The target is a DUF2188 domain-containing protein from Actinomycetes.

Target sequence, possibly a single domain, whose residues carry no prefix: MAKGDIETYNEDGQWKNRPEGNQRASTVHDTKAEAEATGRQMASERDVEHVIKKQDGTISEKNTYPRSRDPRQIKG

Starting antibody Fv, with heavy (H:) and light (L:) chains each numbered sequentially: VH: QVQLVQSGAEVKKPGSSVKVSCKASGYTFTNKAMSWVRQAPGQGLEWIGGIFPGFDVANYNAKFQGRVTITVDKSTTTAYMELSSLRSEDTAVYFCARMLFRGAGLTFDVWGQGTTVTVSS VL: DIQMTQSPSSLSASVGDRVTITCKASQSIYDALAWYQQKPGKAPKFLIYAASKLASGVPDRFSGSGSGTDFTLTISSLQPEDFATYFCQQTLQYPPTFGQGTKLEIK

Structure prediction before any mutation:
């Protein structure tokens, strides 16, 4: 997993999204489905990979978003 | 230019339902979550729920559980929010808002113009 | 749910003044905080994200600071177009929740 890729993972019974290299989650969710949808959009907005882990920490899914980064795509 | 254009004002009786539309343009509709946020007269902002159009995954504020349904029509790039069993306290301006998550978490970067819903007998 | 409390509820200020608005979260939200500006009859406008980062097109007289539970929005030199209501919002988790708003009025 490369720096800046978005990880969707479970920690202490909560589903979270975190950019690789960050210590803290960007978002926290009660369900996997909500976290995955949020993480997918986050990865797409950053042009990075989205890595989805199972509750046991093993990789469930890895999605690549290899589009060129355009600062104008980040509104805010 | 990214735009969210909402349907017009509604006057409703208690116990009825309202369905507000939000037409999105200027971006790939399925790439970004859409939320609904309301504002009662003179009050703050309250998140109702949202949807990820690319996944057809909706989530709702528990306060509205059982009374709200959020849907999309991808062919017309339009989001809908239906609120049922209306009460006078549902009188508010209802906004659709596009969500932007990069670096900011759950933020709302583009807003519709608002739809006034008045519930009175 | 994470509750957001703003202070003050309203304030009066003159053009050119430095203004500070505060926002407190009921639990740590790290830096997961946004600020919005809303003028009467209009939709909110996105101002600040991640507590301190300016949204595109926002003048640099706006600044944000804070982390954990205590946050501030500062306008360094108030302009006529800045008279509005300001909302903070925690961006960490669902449901996203807003402060009750701070109305900034011309003195």
């Amino acid at each position: 997993m490369a720096k800046g890729d978005i990880e969707t993972y479970n920690e202490d019974g909560q589903w979270k999204n975190r950019p690789e290299g960050n210590q803290r989650a960007s978002t926290v969710h009660d369900t996997k489905a909500e976290a995955e949808a949020t993480g997918r959009q986050m990865a797409s907005e950053r042009d990075v990979e989205h890595v989805i882990k199972k509750q046991d920490g093993t990789i469930s899914e890895k999605n690549t978003y290899p589009r060129s980064r355009d600062p104008r795509q980040i509104k805010g | 230019q990214v735009q969210l254009v909402q349907s017009g004002a509604e006057v409703k009786k208690p116990g009825s339902s309202v369905k507000v539309s939000c037409k999105a343009s200027g971006y790939t509709f399925t790439n970004k979550a859409m939320s609904w946020v309301r504002q009662a007269p003179g009050q703050g902002l309250e998140w109702i729920g949202g949807i990820f159009p690319g996944f057809d995954v909706a989530n709702y504020n528990a306060k509205f559980q059982g009374r709200v349904t959020i849907t999309v029509d991808k062919s017309t790039t339009t989001a809908y929010m239906e609120l049922s069993s209306l009460r006078s306290e549902d009188t508010a301006v209802y906004f659709c808002a596009r969500m932007l998550f990069r670096g900011a978490g759950l933020t709302f970067d583009v807003w519709g113009q608002g739809t006034t819903v008045t519930v009175s007998s | 749910d994470i509750q957001m409390t703003q202070s003050p509820s309203s304030l009066s200020a003159s053009v050119g003044d430095r203004v500070t608005i505060t926002c407190k979260a009921s639990q740590s939200i790290y830096d997961a905080l946004a600020w919005y500006q809303q003028k009467p009859g209009k939709a909110p406008k996105f101002l600040i994200y991640a507590a301190s980062k300016l949204a595109s097109g926002v003048p640099d007289r706006f600044s944000g600071s804070g982390s954990g539970t205590d946050f501030t929005l500062t306008i360094s030199s108030l302009q006529p177009e800045d008279f509005a209501t300001y909302f903070c919002q925690q961006t960490l988790q669902y449901p996203p929740t807003f402060g009750q708003g701070t109305k900034l009025e011309i003195k």

All structures and outcomes come from a model's prediction of the interface, with nothing measured in the laboratory.

The first variant, H:L100T in CDR-H3, comes out ahead of the starting design in the prediction. Leucine only rests against target E45, whereas threonine hydrogen-bonds to it, and the backbone of H:F101 gains a bond to R46. A small hydroxyl side chain is plausibly a better neighbour for this helical glutamate than a hydrocarbon. The variant becomes the parent, the design on which further mutations are made.

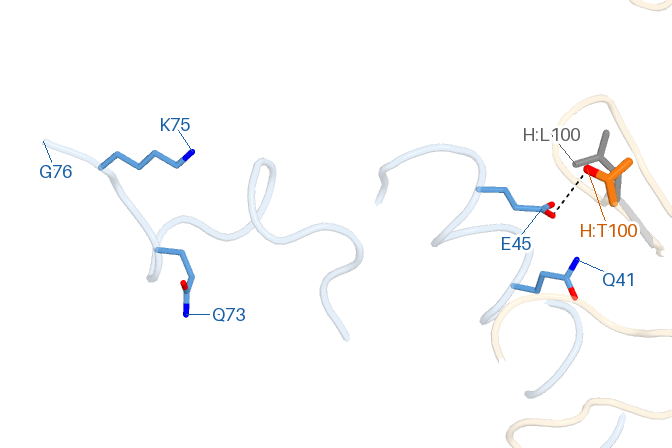
H:L100T near Q41 and E45, with the old side chain in gray, the new one in orange and target residues in blue. The close-ups each come from a single predicted structure, whose polar contacts are dashed; the discussion ignores those that don't recur across predictions.

At the adjacent position, H:F101Q comes out far behind the parent. The phenylalanine lies across T38, Q41 and M42 on the target helix while its backbone bonds to E45 and R46. With glutamine, the model cannot place the antibody reliably. A flexible amide is probably a poor substitute for a broad nonpolar ring on this surface.

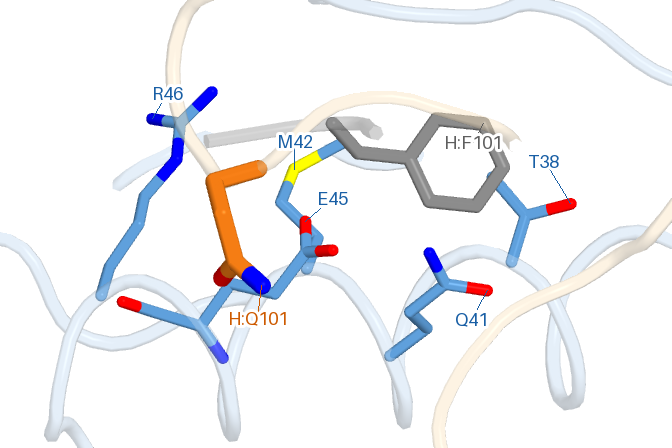
H:F101Q laid onto the parent's pose, beside T38, Q41, M42, E45 and R46.

H:F52R, in CDR-H2, also falls far behind in the prediction. The parent's ring covers A37 and T38, and the variant has no dependable pose from which to read new contacts. These small target residues offer methyl groups for packing and no countercharge, which may make them ill suited to arginine.

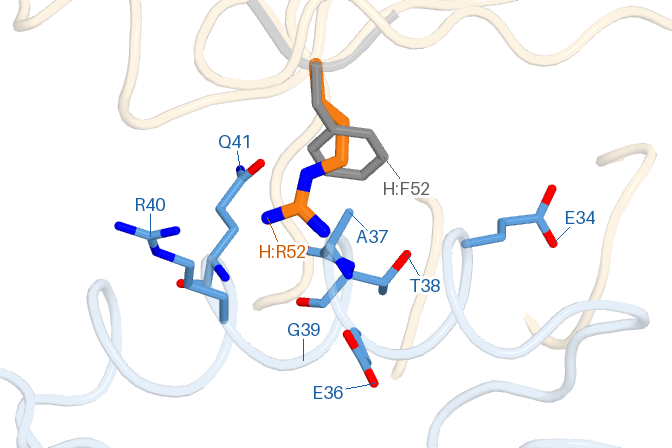
H:F52R laid onto the parent's pose, with the target helix around A37 and T38.

The prediction puts H:F101S far behind the parent. No trustworthy arrangement of the complex emerges, so the explanation rests on what is removed: serine is presumably too small to replace the ring across T38, Q41 and M42.

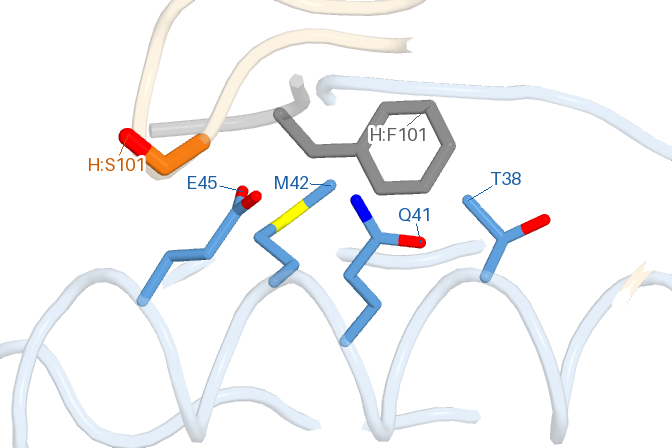
H:F101S laid onto the parent's pose, facing T38, Q41, M42 and E45.

The double mutation H:F108M/L:Y30N comes out ahead. H:108, in CDR-H3, makes no consistent contact with the target as either residue, while L:30, in CDR-L1, lies against the loop residue R24 both before and after. Asparagine may be a good polar partner for that arginine, and methionine may alter packing within the antibody, but the contacts do not explain the gain and neither mutation is tested alone. Both are carried into the new parent.

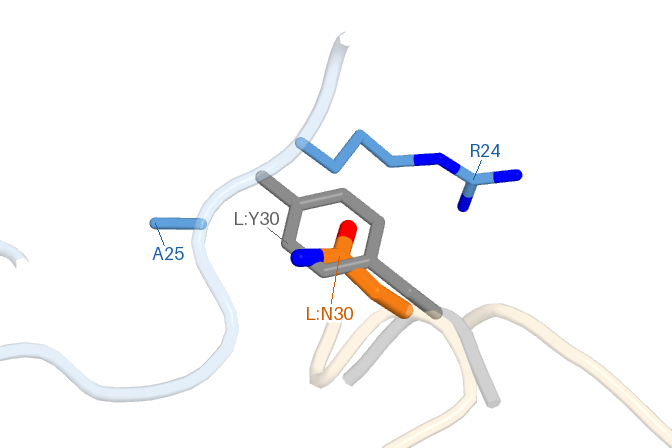
L:Y30N beside target R24 and A25.

On this background, H:F101T ends up behind in the prediction. Threonine still meets Q41 and M42, keeps the backbone bond to E45, and adds a side-chain bond to E45 and a backbone bond to R46. However, it does not reach T38, and H:R102 loses the backbone bond it makes to R46 in this parent. The added polar contacts apparently fail to make up for the ring.

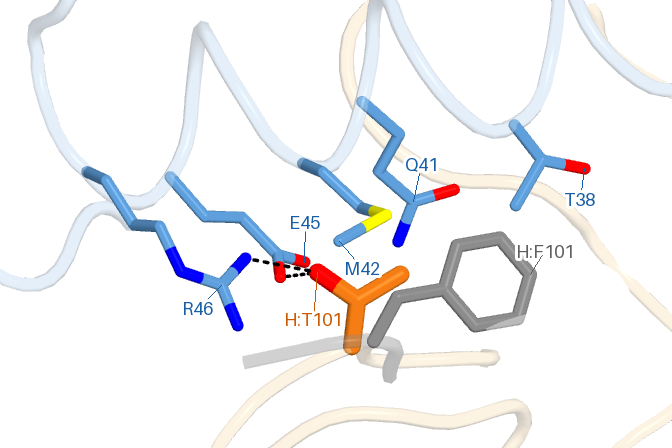
H:F101T among T38, Q41, M42, E45 and R46.

H:R102K comes out level with the parent and is not kept. Lysine preserves the backbone bonds to E45 and R46 and the packing against E45, giving up only arginine's additional bond to the E45 backbone. This CDR-H3 position seems to work largely through its main chain, with either long basic side chain serving.

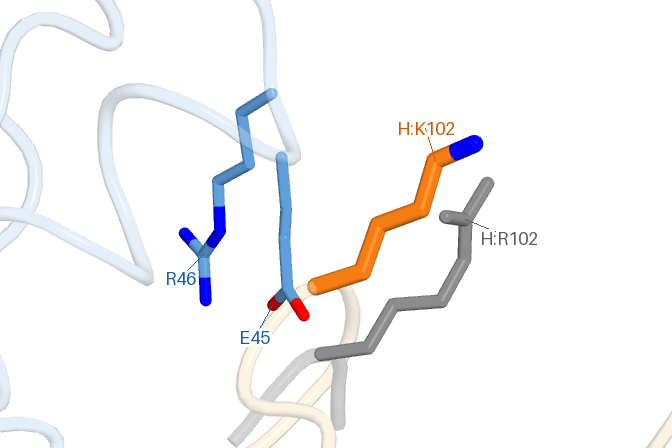
H:R102K next to E45 and R46.

The prediction is likewise about unchanged by H:V57A in CDR-H2. Valine touches target A33 and A37, and the shorter alanine has no lasting contact with the target. That small hydrophobic contact therefore appears dispensable, although the parent retains its valine.

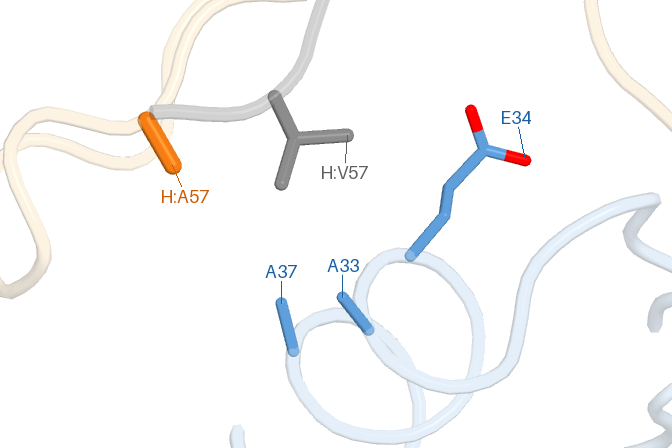
H:V57A opposite target A33, E34 and A37.

Made again on the current parent, H:F101S comes out far behind. This time a pose is obtained, though a shifted one. Serine forms the same hydrogen bonds as threonine but packs only against M42, and H:R102 loses both its bond to the E45 backbone and its own backbone bond to R46. The order of phenylalanine, threonine and serine follows how much of the helix each covers, suggesting that packing matters more here than added hydrogen bonds.

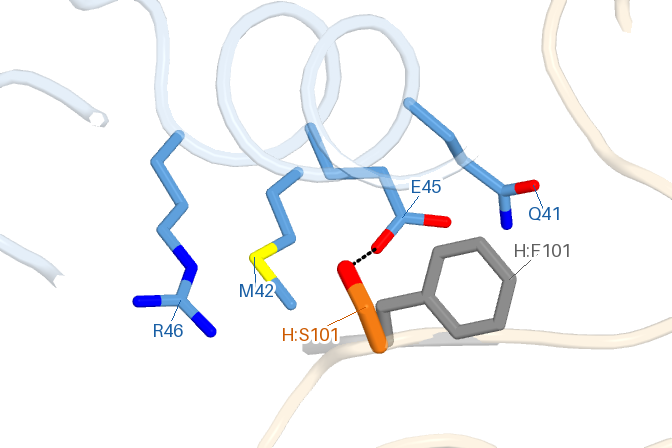
H:F101S with the parent laid onto the new pose, near Q41, M42, E45 and R46.

H:V57T/L:P96L falls behind the parent. Threonine trades the valine's packing for a hydrogen bond to R40, and L:96 in CDR-L3 has no stable target contact in either form. Elsewhere, Q41 loses its bonds to the backbones of H:A33 and H:M99 and its packing with H:K32, bonding instead to the H:N31 backbone, while H:F55 reaches S44. The rearrangement around Q41 may be the cost, but it cannot be assigned to either mutation.

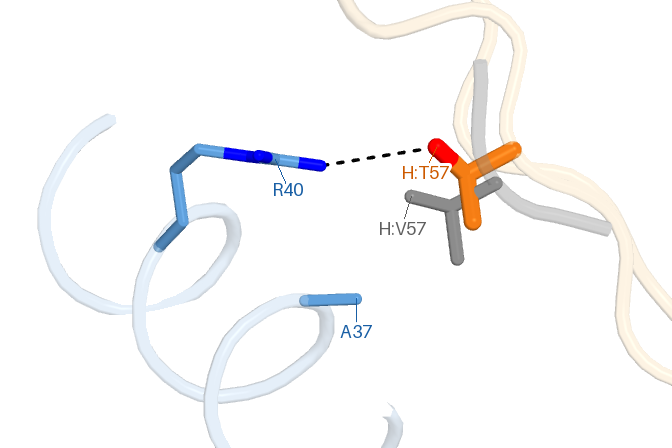
H:V57T with the parent laid onto the new pose, beside A37 and R40.

With L:L92F, in CDR-L3, the design comes out far behind in the prediction. Like leucine, phenylalanine sits against V28 on the target strand and pairs with it backbone to backbone. It also extends to S26, while H:L106 loses its contact with T27. The larger ring may crowd the place where the two antibody loops meet the strand, though these modest changes do not fully explain so large a drop.

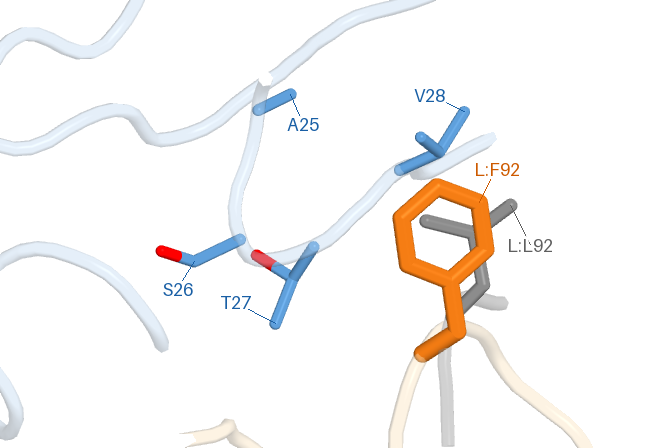
L:L92F along A25, S26, T27 and V28.

The charge reversal H:K32E, in CDR-H1, comes out about even with the parent. Lysine lies against Q41 and forms a salt bridge with E45, whereas glutamate puts a like charge near E45. The H:A33 and H:M99 backbone bonds to Q41 disappear, as does the bond from H:N59 to E34. In exchange, the H:N31 backbone bonds to Q41, H:F55 packs against Q41 and H:F101 against E45. These gains may offset an apparently unfavourable change. The mutation is not carried forward.

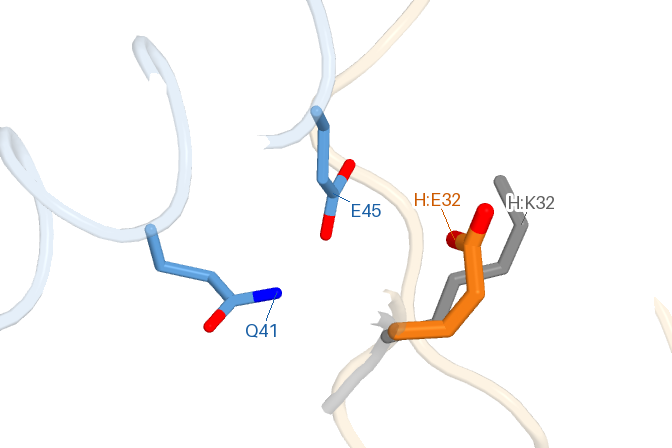
H:K32E with the parent laid onto the new pose, near Q41 and E45.

H:T100A lands behind the parent in the prediction. Alanine only grazes Q41 and E45, so the threonine's hydrogen bond to E45 is gone, and H:R102 also loses its bond to the E45 backbone. Since both the larger leucine and the smaller alanine trail threonine, the hydroxyl is the likely source of its advantage.

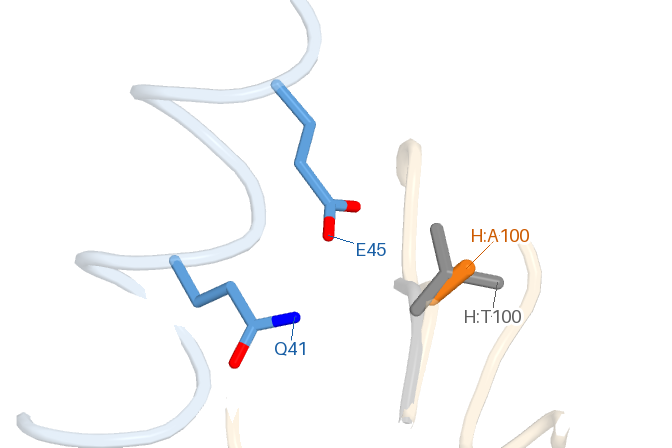
H:T100A beside Q41 and E45.

H:F101N comes out far behind. The packing on T38, Q41 and M42 gives way to a complex that the model cannot settle, as happens with glutamine. Neither length of amide appears able to stand in for the aromatic ring.

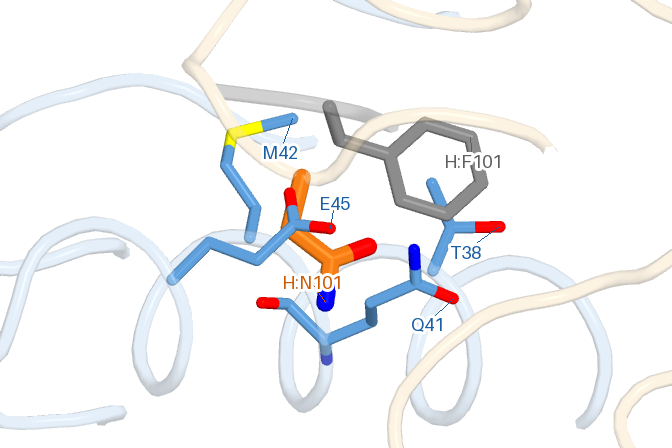
H:F101N laid onto the parent's pose, with T38, Q41, M42 and E45.

Further along CDR-H3, H:A104G comes out ahead in the prediction. Alanine merely brushes R46, whereas glycine makes a backbone hydrogen bond to S26 on the target strand. Having no side chain, glycine can adopt conformations and approach distances that other residues cannot, which probably lets the loop reach the strand. This variant becomes the parent.

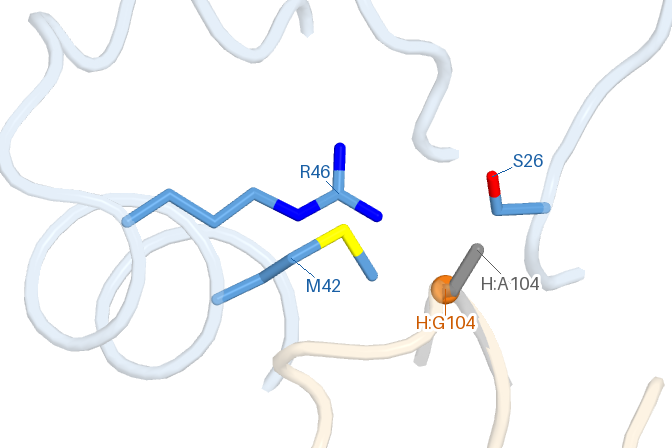
H:A104G with S26, M42 and R46.

Changing that glycine again, as H:G104S, leaves the design behind its new parent. The bond to S26 is lost and serine, like alanine, makes only glancing contact with R46. A backbone bond gained between H:F101 and R46 does not compensate. Both comparisons suggest that even a small side chain, polar or not, is a hindrance here.

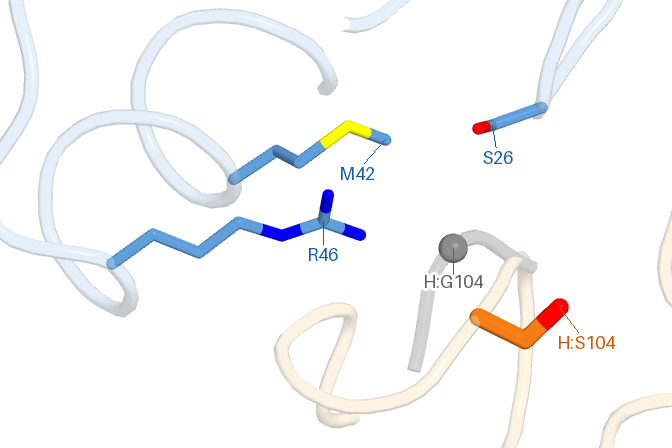
H:G104S near S26, M42 and R46.

The prediction places H:K32S behind the parent. Serine scarcely reaches Q41 or E45 and cannot form the salt bridge. Q41 exchanges its bond to the H:A33 backbone for one to H:N31, H:F52 moves from T38 to Q41, and H:N59 releases E34. Loss of the positive charge is an insufficient explanation, because glutamate is tolerated on the preceding parent. Side-chain length or the displaced H:F52 packing may matter, but the contacts do not decide the question.

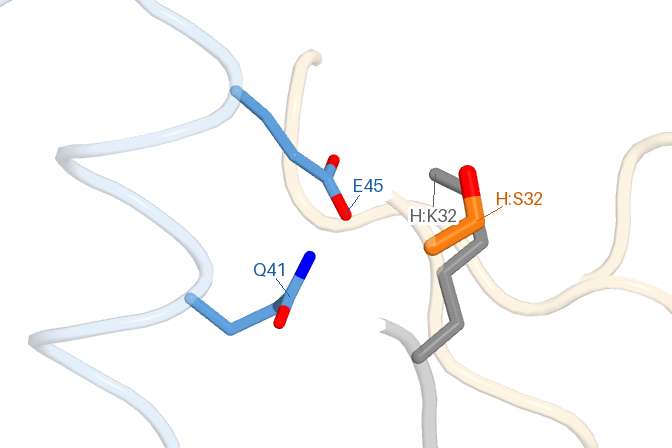
H:K32S facing Q41 and E45.

H:F52L/H:G103S comes out far behind. Leucine keeps the contact with A37 but meets Q41 in place of T38, while H:103 in CDR-H3 only skims R46 as either residue. Q41 loses its bonds to the H:A33 and H:M99 backbones and gains one to H:N31, along with packing from H:F55, and the packing of H:K32 moves from Q41 to E45. A need for the ring at H:52 would agree with the arginine variant, but removing a loop glycine could also contribute, and the two effects are not separated.

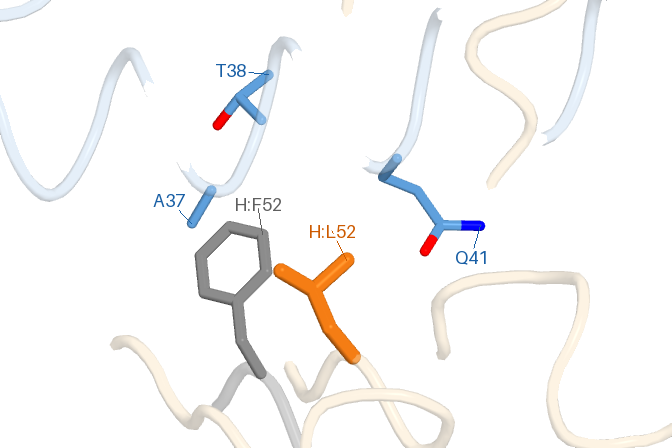
H:F52L against A37, T38 and Q41.

The best design overall carries H:L100T/H:A104G/H:F108M/L:Y30N. It comes out far ahead of the starting design in the prediction, with a confidently modelled interface in which L:N30 also hydrogen-bonds to R24.

Its sequence is: VH: QVQLVQSGAEVKKPGSSVKVSCKASGYTFTNKAMSWVRQAPGQGLEWIGGIFPGFDVANYNAKFQGRVTITVDKSTTTAYMELSSLRSEDTAVYFCARMTFRGGGLTMDVWGQGTTVTVSS VL: DIQMTQSPSSLSASVGDRVTITCKASQSINDALAWYQQKPGKAPKFLIYAASKLASGVPDRFSGSGSGTDFTLTISSLQPEDFATYFCQQTLQYPPTFGQGTKLEIK

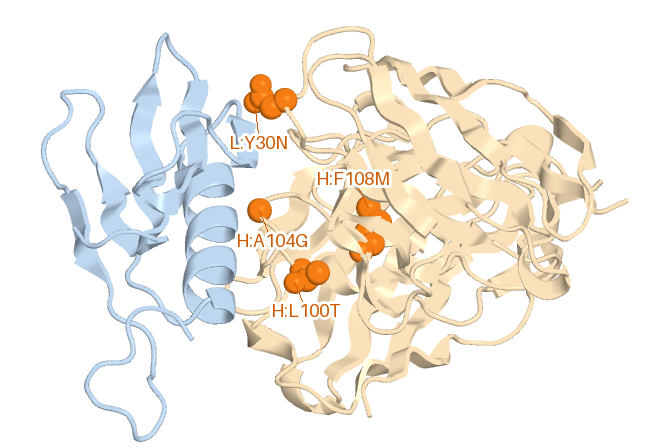
The whole final complex, with the target in pale blue, the antibody in pale orange and the side chains that differ from the start as orange spheres.

Taken together, the predictions favor a binder that covers the target helix with aromatic rings and surrounds them with hydrogen bonds. The clearest preference is for phenylalanine at H:101, over T38, Q41 and M42, followed by phenylalanine at H:52, over A37 and T38. H:F55 extends this surface to R40, although it is never varied. Near E45 and R46, the favored arrangement is threonine at H:100 and a long basic residue at H:102 whose backbone can bond to both. Q41 is held by the backbones of H:A33 and H:M99.

Along the strand from S26 to V28, the predictions favor close backbone approach, with glycine at H:104 and leucine at L:92 accompanied by H:L106 on T27. H:M108 and L:N30 are supported only as a pair. There is latitude for alanine at H:57 and for either lysine or glutamate at H:32, though not for serine there. The changes to avoid are small or polar residues at H:101, arginine at H:52, loss of the hydroxyl at H:100, a side chain at H:104 and a bulky ring at L:92, together with the combinations H:F52L/H:G103S and H:V57T/L:P96L.